Nanobody design against a Daphnia SAM domain-containing protein

The target is a SAM domain-containing protein from Daphnia.

Target sequence: MPSITKEMNTSGDNLNPAKPKPKATRPKPVYLWTTYDVQKWFRRHCSDFYTVYSDKMIQNGICGRALLRMNDISLERLGIQNAEHREEIWRQITKLRLKADILEMKDMEIRCKLNQEYKA

Starting nanobody, numbered sequentially along the chain: QVQLQESGGGLVQAGGSLRLSCTTSGLTLSDSVLSWFRQAPGEEREFVGAITGMSGVTDYADSVKGRFTISRDNAKNTFYLQMNSLKTEDTAVYYCAALQYEYGLIDQLKVYWGQGTQVTVSS

Here is the predicted structure of the unmutated complex.
């Protein structure tokens, strides 16, 4: 699962929080994904191919960093021989990469604002 | 040096259309993620849309899906935002941005921003 958040509301035994409930946690960056996270993504977004190819991805240790670097050649080397399957999987990887890049651009903007506020 | 410059902003009536251009230099568009952001007065800068330079895969904010289209012309080092069915809430300064790929490592990415162009949608 690419963004796993387990909300732990401690209303039963807590001391009152000092501040408002925090916003929902951000999804885990793809470059930090384990092989388990990649498998959850693959099952959700490439479901037609999960049962056929998930073992190949596990056997090759495909973590988030590896997933983001995949292309048609590397997918073929992984054992995905059907060109139409490779095209669809690559399309999903490209979409994932784009969303990860958008999140990073947003994060860079926030850090930039904080640095400017601390400049004196 | 990498430079991005927006053009094509202006005043337009609600329901109208406008096309923004981002002209780049010092950048290979096919190696970049090309994007548009906008900022209304008193608001945080928000994502509008992006296109991958090589494969042309796009993503858009929900508020603009179906109305805005990003395209690029790699030969002219220019990418575009076509804005249709404009609403008064689309009024903002629009910024183009480019994310340069480096070995696929997110913590080594560089983001380049334009200076912004004003879009004002009147009712």
């Amino acid at each position: 699962m690419p963004s796993i958040t387990k909300e732990m509301n401690t209303s039963g035994d807590n001391l009152n929080p000092a501040k408002p409930k925090p916003k929902a946690t951000r999804p885990k960056p793809v470059y930090l994904w384990t092989t388990y996270d990649v498998q959850k993504w693959f099952r959700r977004h490439c479901s037609d191919f999960y049962t056929v190819y998930s073992d190949k991805m596990i056997q090759n240790g495909i973590c988030g960093r590896a997933l983001l670097r995949m292309n048609d050649i590397s997918l073929e080397r992984l054992g995905i021989q059907n060109a139409e399957h490779r095209e669809e999987i690559w399309r999903q990887i490209t979409k994932l990469r784009l969303k990860a890049d958008i999140l990073e651009m947003k994060d860079m903007e926030i850090r930039c604002k904080l640095n400017q506020e601390y400049k004196a | 040096q990498v430079q991005l410059q927006e053009s094509g902003g202006g005043l337009v009536q609600a329901g109208g259309s406008l096309r923004l251009s981002c002209t780049t230099s010092g950048l290979t568009l096919s190696d970049s993620v090309l994007s548009w952001f906008r900022q209304a007065p008193g608001e945080e800068r928000e994502f509008v849309g992006a296109i991958t330079g090589m494969s042309g895969v796009t993503d858009y904010a929900d508020s603009v899906k179906g109305r805005f289209t990003i395209s690029r012309d790699n030969a002219k080092n220019t990418f575009y935002l076509q804005m249709n069915s404009l609403k008064t809430e689309d009024t903002a300064v629009y910024y183009c941005a480019a994310l340069q790929y480096e070995y696929g490592l997110i913590d080594q990415l560089k983001v380049y921003w334009g200076q912004g162009t004003q879009v004002t949608v009147s009712s």

All structures and binding effects here are computed estimates that only experiments could confirm.

The first variant carries L99I in CDR3, where the leucine rests against target residues D101 and M105. It is predicted to bind less tightly than the starting sequence, which remains the parent. No reliable binding pose emerges. Isoleucine is the same size but branches next to the backbone, so this site probably depends on shape as well as hydrophobicity.

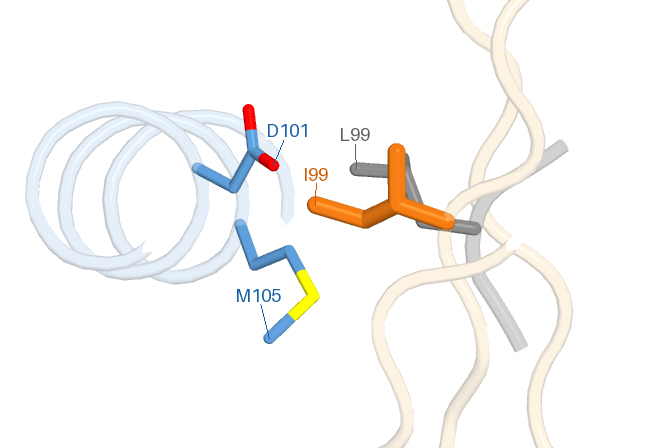
L99I beside target D101 and M105, with the old side chain gray, the new one orange and target residues blue. Throughout, dashed lines are the polar contacts of just the one model drawn; the discussion ignores those that don't recur across predictions.

The next variant is V33T+I106Y. V33 in CDR1 touches the target's D101, and I106 in CDR3 touches its Y31 and E104. With both installed, the nanobody is predicted to be a superior binder, and it becomes the parent sequence. T33 keeps the contact with D101 and adds a hydrogen bond, while Y106 lies against target Y31 and L68. In CDR2, M54 reaches target W90, and S55 replaces V57 against target T94, also hydrogen bonding to it. A hydroxyl suits a neighboring carboxylate, but this comparison cannot divide the credit between the mutations.

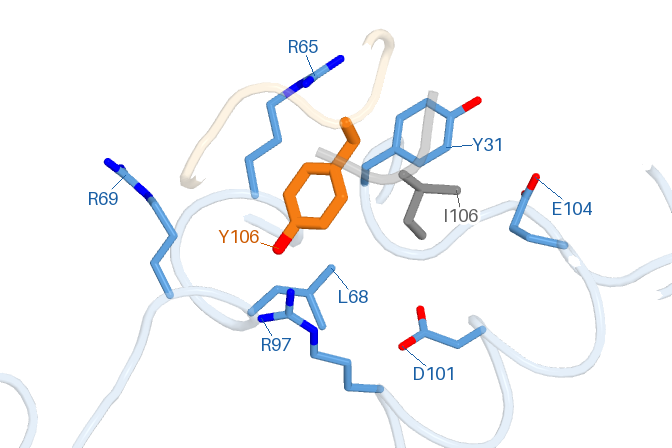
I106Y with target Y31, R65, L68, R69, R97, D101 and E104.

T33I+L109Y replaces the threonine bonded to target D101 and a CDR3 leucine that meets target E104 and M108. The predicted outcome is a steep decline, with no dependable pose, and the parent sequence stays. Losing the hydroxyl or crowding the helix with a tyrosine could each be responsible.

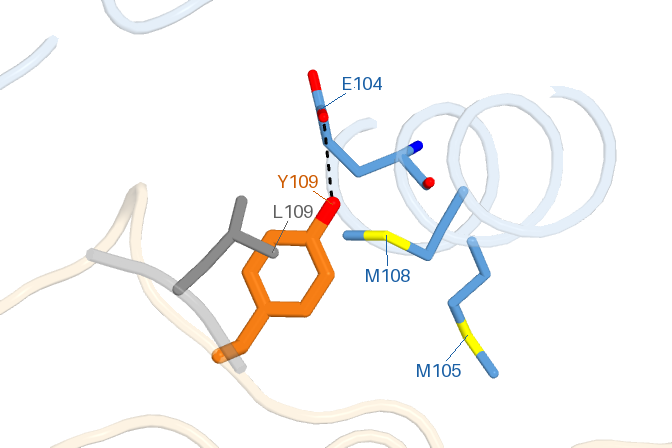
L109Y with target E104, M105 and M108.

V57D puts an acid in place of a CDR2 valine that leans on target K95. The variant is predicted to bind about as tightly as the parent sequence and is not adopted. D57 hydrogen bonds to target T94 but forms no salt bridge with the lysine. Elsewhere, T33 gains target M105, L109 trades target M108 for Y31, and M54 loses target W90. These gains and losses may simply cancel.

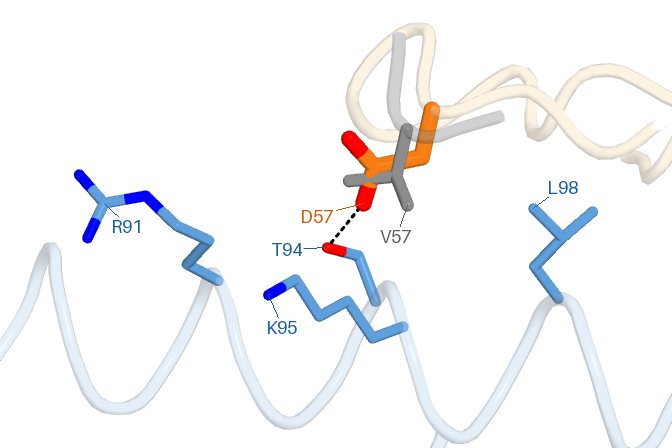
V57D with target R91, T94, K95 and L98.

Y106I restores the original isoleucine where tyrosine contacts target Y31 and L68. The model gives an equivalent binder, and the parent sequence keeps its tyrosine. I106 holds no lasting contact with the target, while the binder's F37 gains target K106 and its L109 loses target M108. Since this variant differs from the start only by V33T, the threonine probably supplied most of the earlier gain.

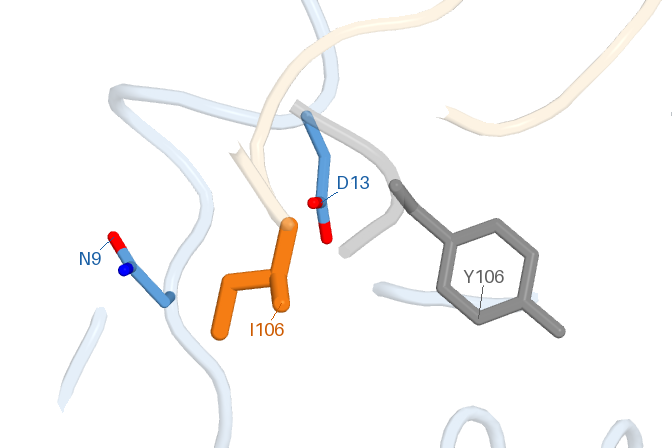
Y106I with target N9 and D13, the old binder superimposed on the new pose.

Y106M exchanges the same ring, which lies against target Y31 and L68, for a flexible side chain. Predicted binding is essentially unchanged, so the parent sequence stands. The methionine only grazes target Y31, R65 and L68, again suggesting that close packing here adds little.

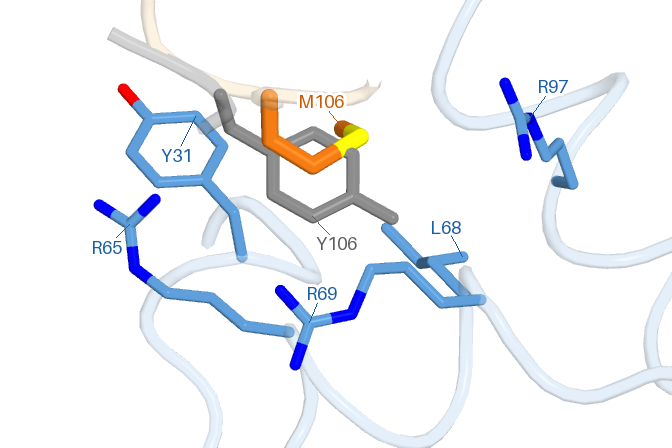
Y106M with target Y31, R65, L68, R69 and R97.

M54D+L99W alters a CDR2 methionine touching target W90, T94 and R97, along with the leucine against target D101 and M105. This variant is expected to bind far less tightly than the parent sequence and is dropped. The model cannot place it with confidence. Tryptophan may be too large for a site that already disfavors isoleucine, and aspartate gives up a nonpolar surface, but neither mutation is tested alone.

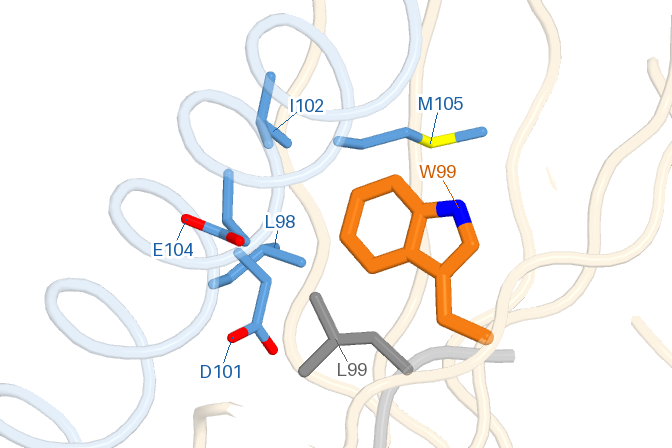
L99W with target L98, D101, I102, E104 and M105.

D59R reverses the charge of a CDR2 residue that forms a salt bridge with target K99 and touches target I102. With it installed, the nanobody is predicted to be a much poorer binder, and the parent sequence is retained. No credible pose is found. The likely cause is that an attraction to the lysine becomes a repulsion, with extra bulk besides.

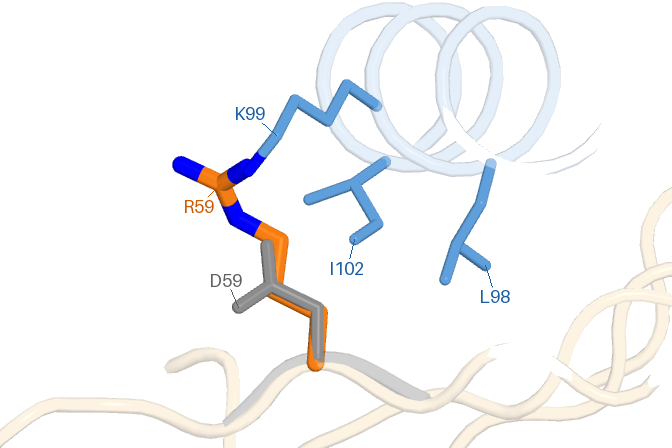
D59R with target L98, K99 and I102, the variant superimposed on the earlier design's pose.

S55L replaces a CDR2 serine that touches target W90 and T94 and hydrogen bonds to the latter. The computed outcome is an improvement, and this variant becomes the parent sequence. L55 sits against target W90 and R91, while the binder's T52 and V57 regain contact with target L98 and T94, respectively. Covering the tryptophan and the arginine's nonpolar stem appears to be worth more than the lost hydrogen bond.

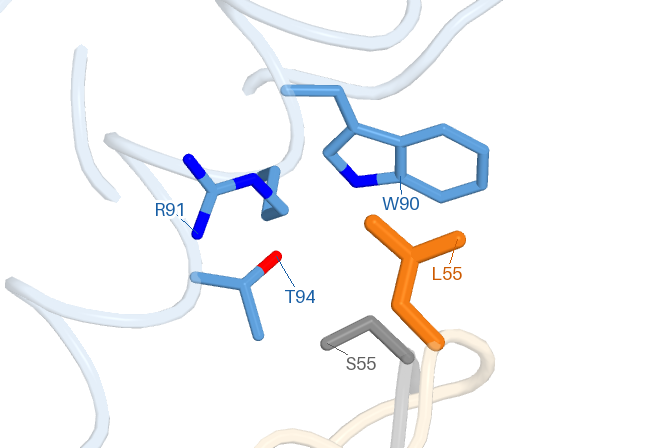
S55L with target W90, R91 and T94.

L55M then changes the leucine lying on target W90 and R91. The variant is modelled to bind about as tightly as the parent sequence, which keeps its leucine. M55 meets the same two residues, although neighboring M54 loses touch with W90. This patch seems to accept either nonpolar shape.

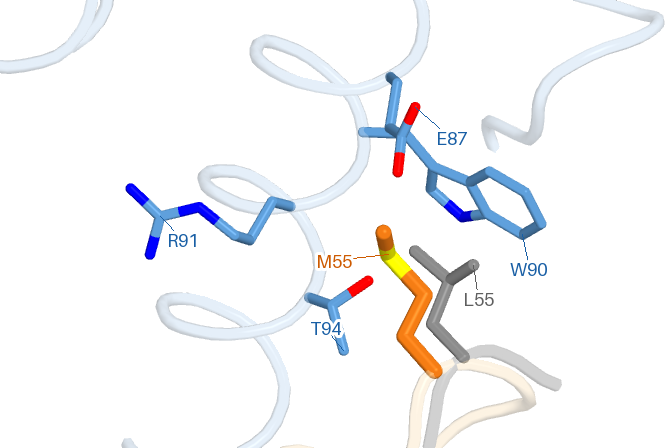
L55M with target E87, W90, R91 and T94.

Y106F removes the hydroxyl from a tyrosine that makes no persistent target contact in the current parent's model. The prediction is an equivalent binder, and the mutation is not carried forward. Phenylalanine finds no stable partner either, consistent with a loosely engaged position.

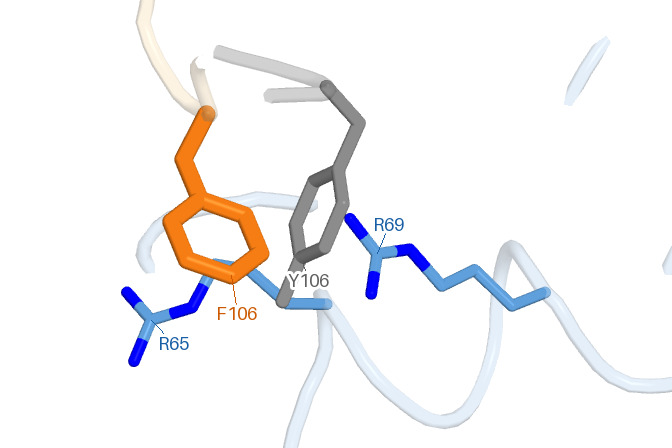
Y106F with target R65 and R69, the old binder superimposed on the new pose.

V111L lengthens a CDR3 side chain that contacts target M105 and M108. Predicted binding improves, making this the new parent sequence. L111 touches the same two methionines, and the salt bridge from framework R45 to target E109 disappears. The contacts alone do not explain the gain, though leucine may fill the space beside the methionines more completely.

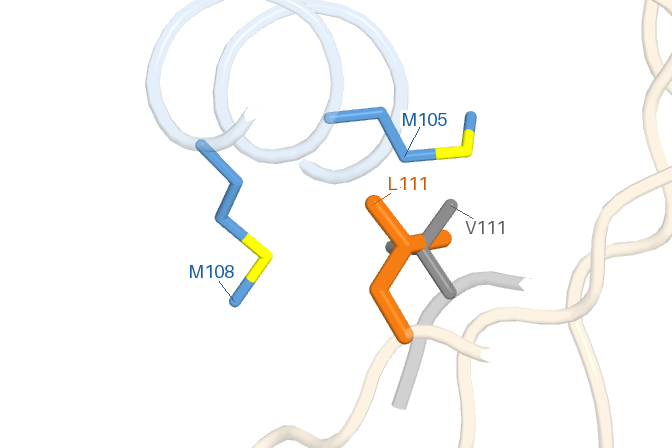
V111L with target M105 and M108.

S35E introduces an acid in CDR1 where a small serine meets target M105. The variant is predicted to bind much less tightly than the parent sequence and is discarded. It yields no trustworthy pose. Glutamate probably forces both bulk and charge against a nonpolar surface, not far from the target's own acidic D101.

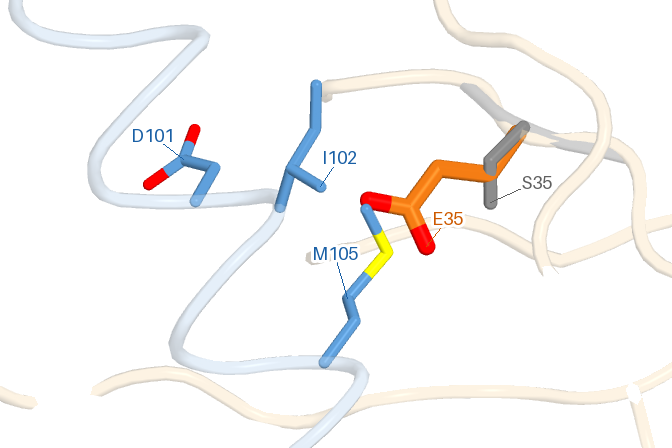
S35E with target D101, I102 and M105, the variant superimposed on the earlier design's pose.

T33Y puts an aromatic ring where threonine touches and hydrogen bonds to target D101. With this mutation, the nanobody is expected to be a far inferior binder, so T33 stays. The model settles on no convincing pose. Tyrosine has a hydroxyl too, but holds it much farther out on a ring that probably does not fit. A need for a small side chain would also agree with the result for T33I+L109Y.

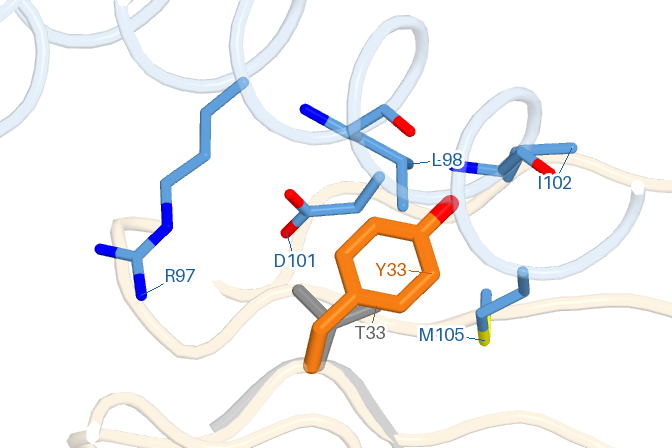
T33Y with target R97, L98, D101, I102 and M105, the variant superimposed on the earlier design's pose.

T52D changes a CDR2 threonine that rests on target L98. The predicted outcome is an improvement, and the mutation is kept. D52 contacts target T94 instead. Nearby target R97 might favor a negative charge, but no salt bridge appears, so the reason remains uncertain.

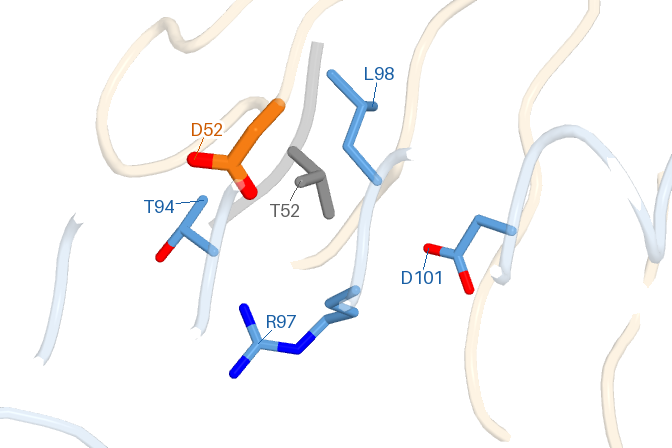
T52D with target T94, R97, L98 and D101.

The best design overall is V33T+T52D+S55L+I106Y+V111L, which has a confidently modelled interface and is predicted to bind far better than the start.

Final sequence: QVQLQESGGGLVQAGGSLRLSCTTSGLTLSDSTLSWFRQAPGEEREFVGAIDGMLGVTDYADSVKGRFTISRDNAKNTFYLQMNSLKTEDTAVYYCAALQYEYGLYDQLKLYWGQGTQVTVSS

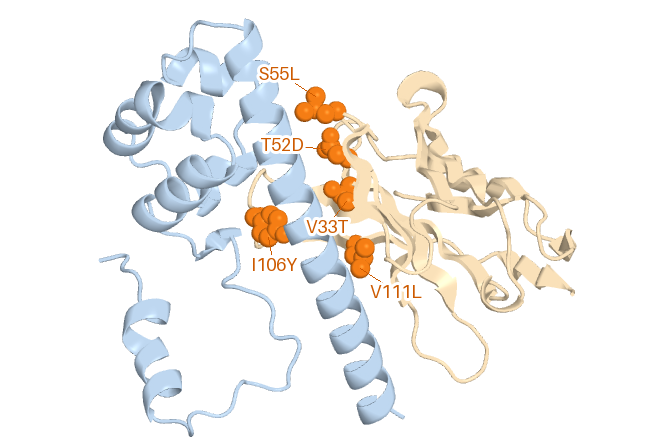
The whole final complex, with the target pale blue, the binder pale orange and side chains that differ from the start as orange spheres.

The predictions favor a binder that follows the target's helical face from W90 to K113, matching nonpolar patches closely and pairing with the charges between them. On the binder, that means a small hydrogen-bonding threonine at 33 for target D101 and an acid at 59 for target K99. It also means leucine at 99 against target D101 and M105, leucine at 111 against target M105 and M108, and leucine or methionine at 55 over target W90. Aspartate is preferred to threonine at 52. Framework F37 and F47 cover target M105, I102 and K106, and framework E44 pairs with target K113, though none of these three binder residues is varied.

Binder position 57 accepts valine or aspartate. Position 106 tolerates every residue tried, even though its tyrosine hydrogen bonds to target D101 and the A100 backbone in the final model. The predictions argue against a bulky residue at 33, a large acid at 35, a positive charge at 59 and isoleucine at 99. M54D, L99W, T33I and L109Y also deserve caution, although each is seen only as part of a pair.